Scientist: The target is the ribonuclease P protein component from Alphaproteobacteria: MPGRLPRLTRRGEFLKVAGRGRKAARPGLVLQALPQPAGGLRLGFTATKKIGNAVARNRAKRRLREAARLTLGEAPPAGWDLVLIARDGTGRRPWPALLGDLRGALRQAGVPEGAAEPGLPPGHAPESAREPRP

The starting antibody Fv, numbered sequentially along each chain, is: VH: QVQLVQSGAEVKKPGASVKVSCKAFGYDSLFPNTHWVRQAPGQGLEWVGWIYPLLGLTRYAQKFQGRVTMTRDTSISTAYMELSRLRSDDTAVYYCARSRLGLPPGTFAYWGQGTMVTVSS VL: DIQMTQSPSSVSASVGDRVTIACQASQSISNELNWYQQRPGKAPQLLIYKASSLASGVPSRFSGSGSGTDFTLTINSLQPEDFATYYCQQGYSASLTFGGGTKLEIK

Colleague: Every structure and every verdict on binding here comes from computation, not measurement.

Scientist: The first mutant has valine in place of light-chain Tyr92, whose backbone hydrogen-bonds to target Arg20, and arginine in place of light-chain Ala94, which grazes the same residue. Does that make the association less stable?

Colleague: Yes, it is predicted to be far less stable, so the starting design remains the reference. No reliable pose emerges. Arginine may be repelled by target Lys16 and Arg20, but either edit could be responsible.

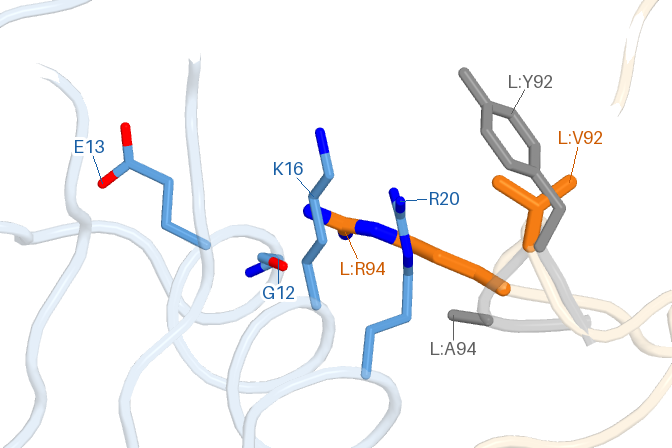
Light-chain Val92 and Arg94 are overlaid on the earlier pose near target Glu13, Lys16 and Arg20, with old side chains gray, new ones orange and target residues blue. The close-ups each come from a single predicted structure, whose polar contacts are dashed; only those that persist from model to model count as bonds in the text.

Scientist: If we introduce aspartate in place of light-chain Ala94, again beside target Arg20, should we expect an improvement?

Colleague: Yes, a large one is expected, and this becomes the reference. Aspartate only brushes target Lys16 and Arg20, so packing hardly explains it. A small polar side chain may suit this charged helical surface.

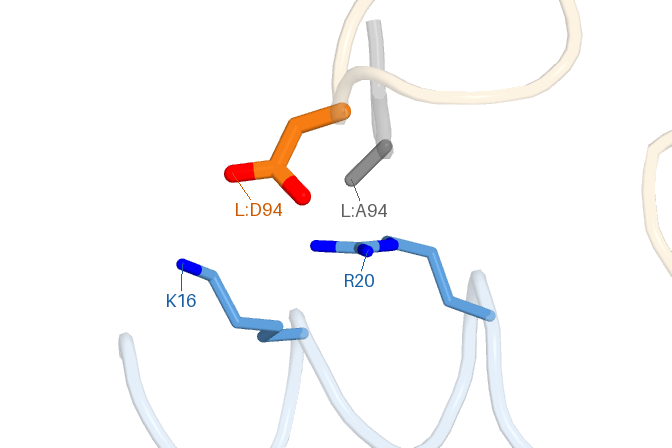
Aspartate replaces light-chain Ala94 near target Lys16 and Arg20.

Scientist: Take serine in place of heavy-chain Leu54, which rests against target Val30, Thr48 and Ile85, plus tryptophan in place of that light-chain Asp94. Can you tell me whether they damage the interface?

Colleague: Yes, predicted binding suffers badly. The pose is too uncertain to read contacts from. Serine probably gives up hydrophobic packing, and tryptophan may fit poorly in a polar spot, but their effects are entangled.

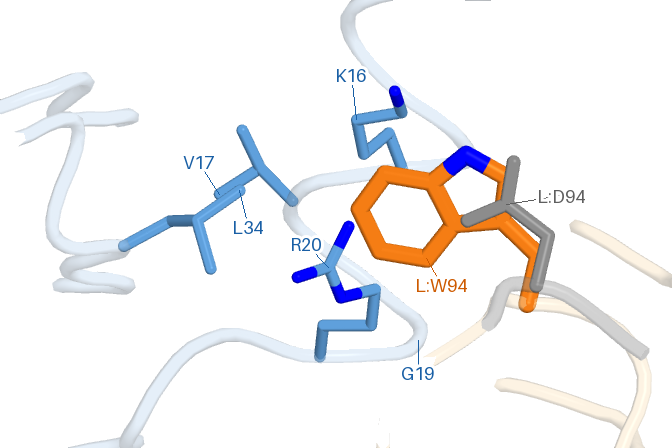
Light-chain Trp94 is overlaid on the earlier pose near target Lys16, Val17, Gly19 and Arg20.

Scientist: In the reference, heavy-chain Phe31 leans on target Arg87. Does valine in its place destabilize the association?

Colleague: No, computed stability is about the same, and the edit is not kept. Valine meets target Lys23 and Ala25 instead, perhaps trading a loop contact for strand contacts of similar worth.

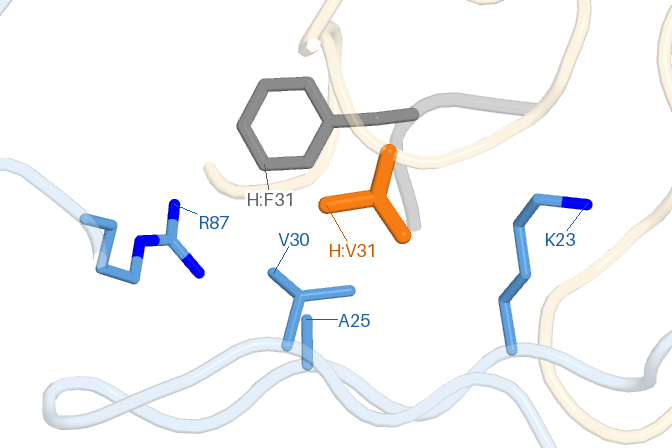
Valine replaces heavy-chain Phe31 near target Lys23, Ala25, Val30 and Arg87.

Scientist: Heavy-chain Tyr52, in CDR-H2, lies against target Lys23, Gln32 and Ile85. Should we expect phenylalanine in its place to improve the binder?

Colleague: Yes, improvement is expected, and this is the new reference. The ring keeps the same neighbors, so the contacts don't explain the gain. Possibly tyrosine's hydroxyl is partly buried without a good hydrogen-bond partner.

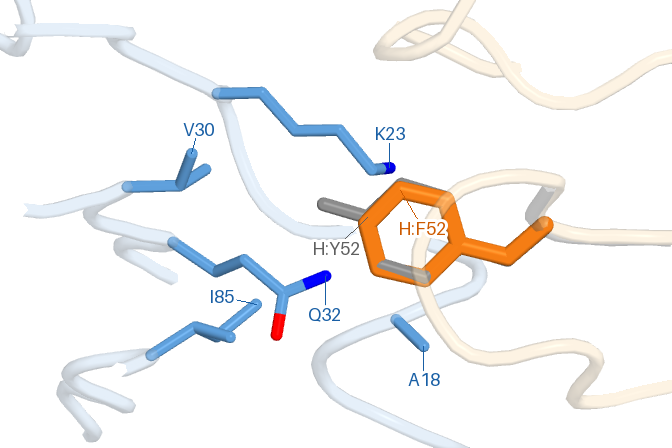
Phenylalanine replaces heavy-chain Tyr52 near target Lys23, Gln32 and Ile85.

Scientist: Now take phenylalanine in place of heavy-chain Ser29, which has no lasting target contact, and valine in place of heavy-chain Phe31, currently against target Ala25, Val30 and Arg87. Is the interface damaged?

Colleague: No, binding is predicted to benefit, and both edits join the reference. Valine sits against target Lys23, Ala25 and Val30, while the new phenylalanine stays off the target and might support CDR-H1 itself. Valine alone is neutral, but that comparison still has heavy-chain Tyr52, so neither edit can take sole credit.

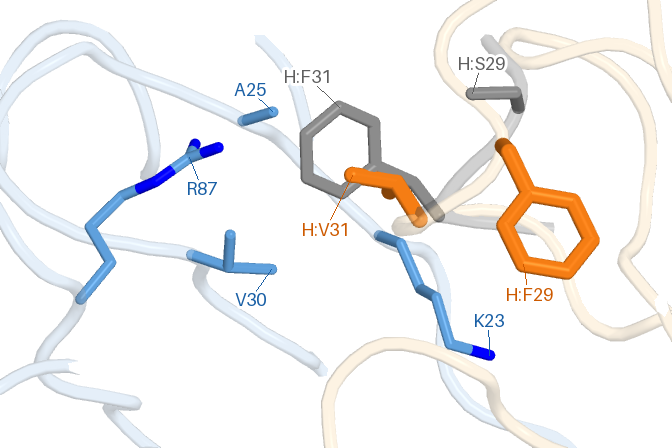
Heavy-chain Phe29 and Val31 replace serine and phenylalanine, shown with target Lys23, Ala25, Val30 and Arg87.

Scientist: Does asparagine in place of light-chain Asp94, at the fringe of target Lys16 and Arg20, make the complex less stable?

Colleague: No, modelled stability hardly changes, and aspartate stays. Asparagine grazes the same pair without carrying a charge, which suggests that size and polarity matter more here than charge attraction.

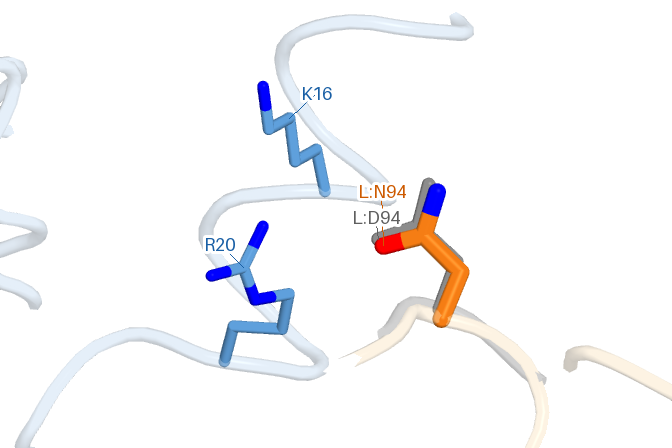
Asparagine replaces light-chain Asp94 near target Lys16 and Arg20.

Scientist: Heavy-chain Pro105, in CDR-H3, rests on target Arg20. If we put glutamate in its place, should the binder improve?

Colleague: No, expect no meaningful change, so proline stays. Glutamate contacts target Gly19, Arg20 and Lys23, forming a salt bridge with that lysine and a backbone hydrogen bond with target Gly21. Nearby loop residues add contacts too, though heavy-chain Leu55 loses target Thr46. Giving up proline's rigidity and stripping water from a charge may cancel the gains.

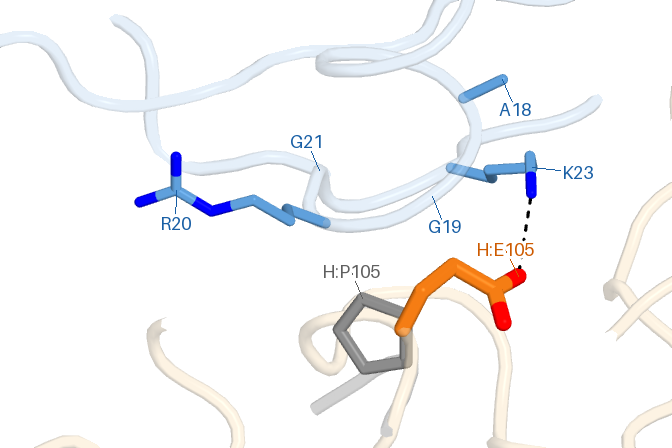
Glutamate replaces heavy-chain Pro105 near target Gly19, Arg20, Gly21 and Lys23.

Scientist: Consider phenylalanine in place of heavy-chain Leu54, on target Val30, Thr48 and Ile85, with glutamate in place of heavy-chain Arg59, which skims target Gly12, Leu15 and Lys16. Can you say whether that harms the interface?

Colleague: Yes, binding is predicted to suffer. The ring keeps leucine's partners and adds target Arg87, while glutamate makes no consistent contact. Heavy-chain Trp50 gains target Leu15, but heavy-chain Leu55 loses target Thr46 and Thr48. The ring may crowd its neighbor, although the charge reversal could contribute.

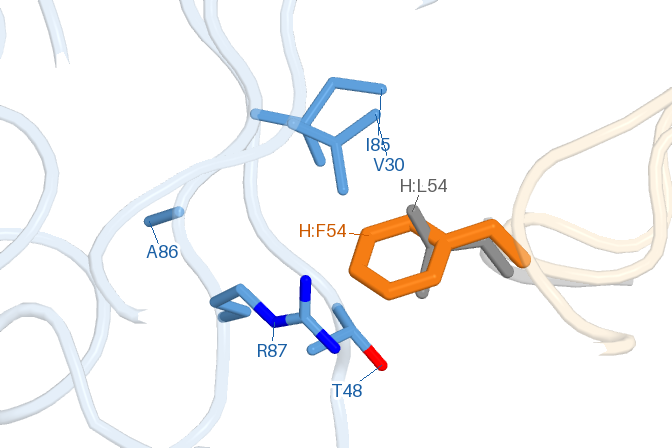
Phenylalanine replaces heavy-chain Leu54 near target Val30, Thr48, Ile85 and Arg87.

Scientist: Heavy-chain Phe52 and Leu54 together cover target Lys23, Val30, Gln32, Thr48 and Ile85. Is the association less stable with glutamate in place of Phe52 and glutamine in place of Leu54?

Colleague: Yes, far less stable in the prediction. Glutamate leaves the ring's partners for target Ala18, and glutamine holds target Val30 and Ile85 but loses Thr48. A new hydrogen bond from heavy-chain Thr74 to target Lys50 doesn't compensate. The target's strands probably need hydrophobic cover here, though the edits can't be weighed separately.

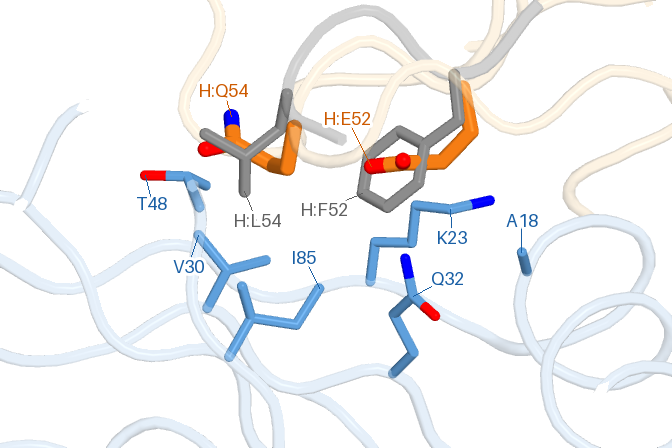
Heavy-chain Glu52 and Gln54 replace phenylalanine and leucine near target Ala18, Val30 and Ile85.

Scientist: Suppose we put valine in place of heavy-chain Thr58, which brushes target Leu15, and tyrosine in place of light-chain Asp94, just reaching target Lys16 and Arg20. Should we expect a better binder?

Colleague: No, expect a decline. Valine still only brushes target Leu15, while tyrosine settles against target Lys16 and Gly19. A bulky ring may suit that spot less than a small polar group, but the valine could share the blame.

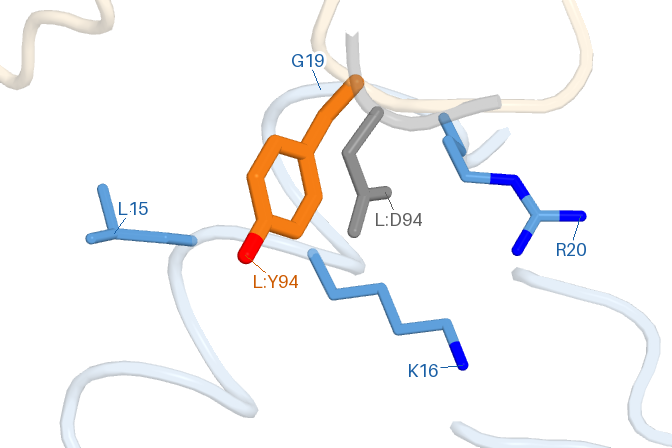
Tyrosine replaces light-chain Asp94 near target Lys16, Gly19 and Arg20.

Scientist: What about phenylalanine in place of heavy-chain Leu54 alone, where leucine meets target Val30, Thr48 and Ile85? Does that damage the interface?

Colleague: Yes, predicted binding suffers even with heavy-chain Arg59 intact. The ring again adds target Arg87, and heavy-chain Leu55 again loses target Thr46. Shape seems to matter here as well as hydrophobicity.

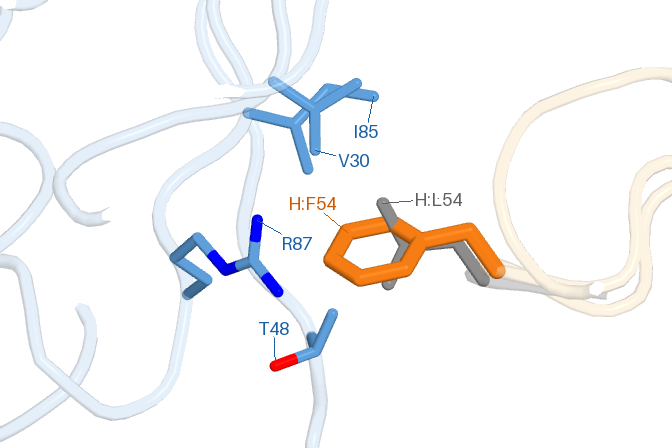
Phenylalanine in place of heavy-chain Leu54 is shown with target Val30, Thr48, Ile85 and Arg87.

Scientist: Heavy-chain Asn33 hydrogen-bonds to target Lys23 and the backbone of target Ala18, and heavy-chain Trp50 lies over target Ala18 and Gly19. Do glutamine in place of Asn33 and phenylalanine in place of Trp50 loosen the association?

Colleague: Yes, it is computed to be less stable. The binder shifts, with glutamine bonding to the target backbone at Ala18 and Gly19, and phenylalanine covering only Gly19. Heavy-chain Leu57 and CDR-H3 gain contacts, while heavy-chain Val31 and Leu55 lose some. The longer amide, the smaller ring or both may unseat the binder.

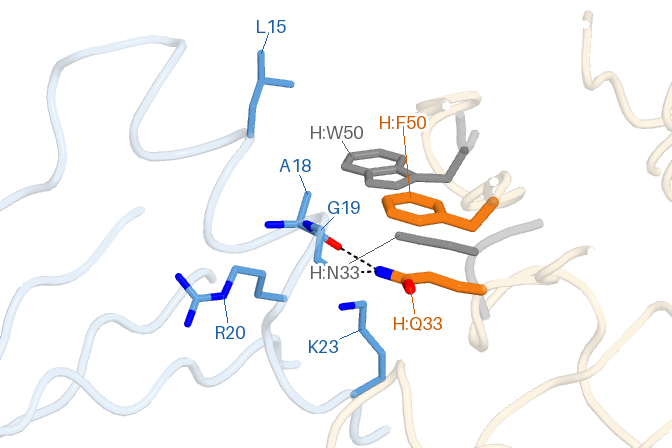
Heavy-chain Gln33 and Phe50 replace asparagine and tryptophan near target Ala18, Gly19 and Lys23.

Scientist: Should we expect a gain from glutamine in place of heavy-chain Pro105, the residue resting on target Arg20?

Colleague: No, expect much the same result, so the reference stands. The new residue makes backbone hydrogen bonds with target Arg20 and Gly21 and touches target Lys23, which other heavy-chain residues also newly engage. Heavy-chain Leu55 loses target Thr46. As with glutamate, the extra bonds may only offset a more flexible loop.

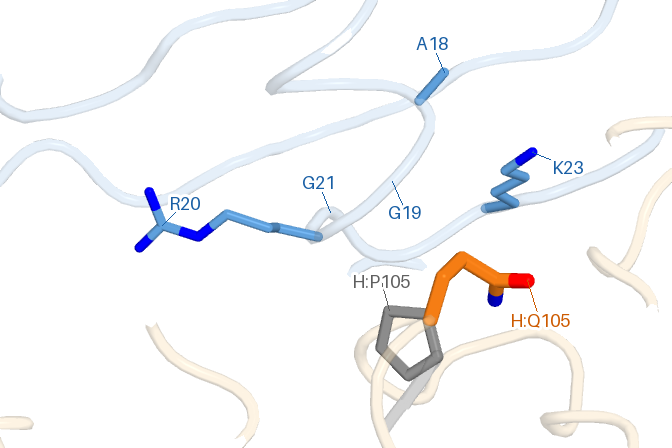
Glutamine replaces heavy-chain Pro105 near target Arg20, Gly21 and Lys23.

Scientist: Heavy-chain Phe29 has no regular partner on the target. Can you tell me whether leucine in its place hurts the interface?

Colleague: No, binding is predicted to hold, though the reference keeps phenylalanine. Leucine also stays off the target, and heavy-chain Leu101 picks up target Lys23. If this position supports its loop, either hydrophobic side chain seems adequate.

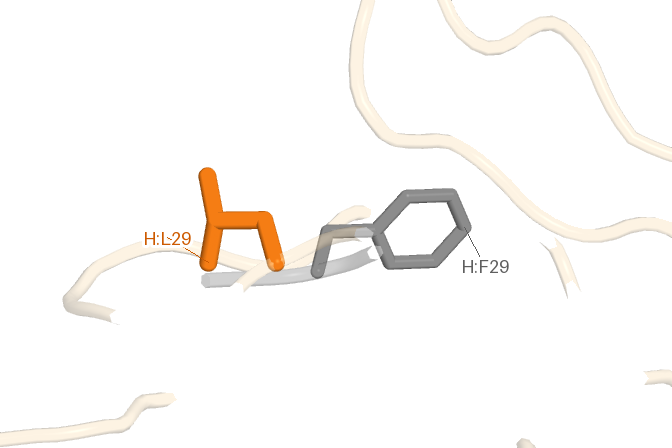
Leucine replaces heavy-chain Phe29, with no target residue near enough to be drawn.

Scientist: Does valine in place of heavy-chain Trp50, the ring over target Ala18 and Gly19, make the association less stable?

Colleague: Yes, the predicted loss is large. No dependable pose remains. Alanine and glycine leave a shallow patch on the target helix that a broad ring can cover, and valine is probably too short to reach it.

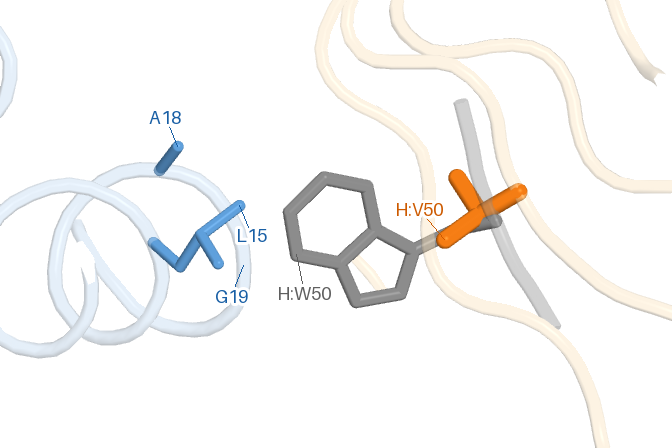
Valine replaces heavy-chain Trp50 near target Leu15, Ala18 and Gly19.

Scientist: If we introduce only tryptophan in place of light-chain Asp94, which skims target Lys16 and Arg20, should the binder improve?

Colleague: No, expect a decline. Tryptophan presses against target Lys16 and the binder moves, suggesting that the ring doesn't fit the original arrangement.

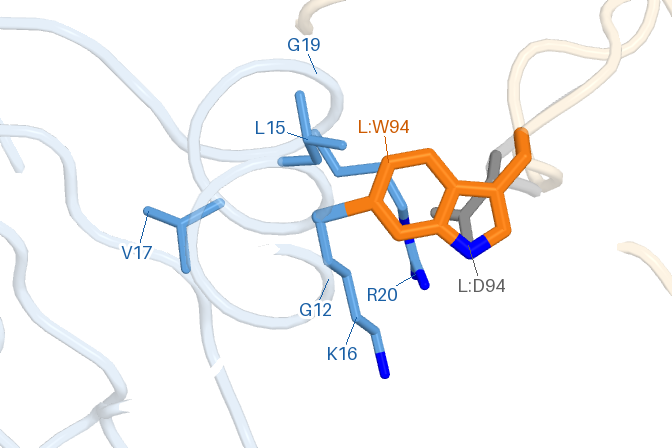
Tryptophan replaces light-chain Asp94 near target Lys16, Gly19 and Arg20.

Scientist: Which design ranks highest overall?

Colleague: The reference with heavy-chain Phe29, Val31 and Phe52 and light-chain Asp94. It is predicted to bind far better than the start, and its interface is modelled with confidence: VH: QVQLVQSGAEVKKPGASVKVSCKAFGYDFLVPNTHWVRQAPGQGLEWVGWIFPLLGLTRYAQKFQGRVTMTRDTSISTAYMELSRLRSDDTAVYYCARSRLGLPPGTFAYWGQGTMVTVSS VL: DIQMTQSPSSVSASVGDRVTIACQASQSISNELNWYQQRPGKAPQLLIYKASSLASGVPSRFSGSGSGTDFTLTINSLQPEDFATYYCQQGYSDSLTFGGGTKLEIK

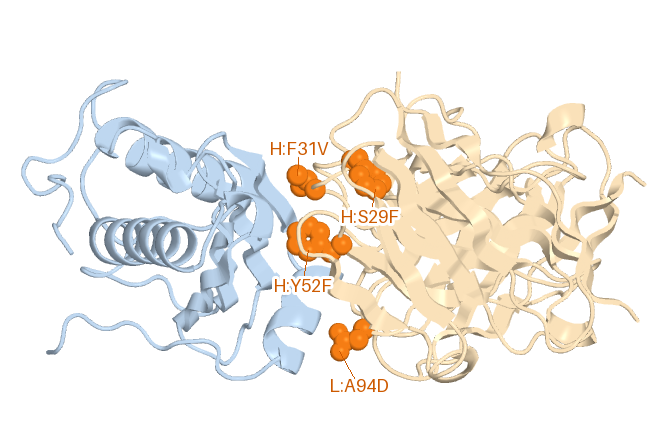
The whole final complex has the target pale blue, the binder pale orange and the side chains that differ from the start as orange spheres.

Scientist: So what does this target want from a binder?

Colleague: The predictions favor hydrophobic cover around target Ile85, supplied by heavy-chain Phe52, Leu54 and Leu55, with heavy-chain Val31 alongside. Phenylalanine outranks tyrosine at heavy-chain 52, and leucine outranks phenylalanine at 54. At the target helix, they favor the broad ring of heavy-chain Trp50 over Ala18 and Gly19, next to the hydrogen-bonding heavy-chain Asn33. Heavy-chain Leu57 covers target Leu15, while heavy-chain Pro105 and the backbone of light-chain Tyr92 hold target Arg20.

Near target Lys16 and Arg20, they favor a small polar residue at light-chain 94, either aspartate or asparagine. Heavy-chain 29, 31 and 105 tolerate some variety, and extra contacts alone don't ensure a gain. The predictions argue against shrinking heavy-chain Trp50, making heavy-chain 52 and 54 both polar, or putting a bulky side chain at light-chain 94.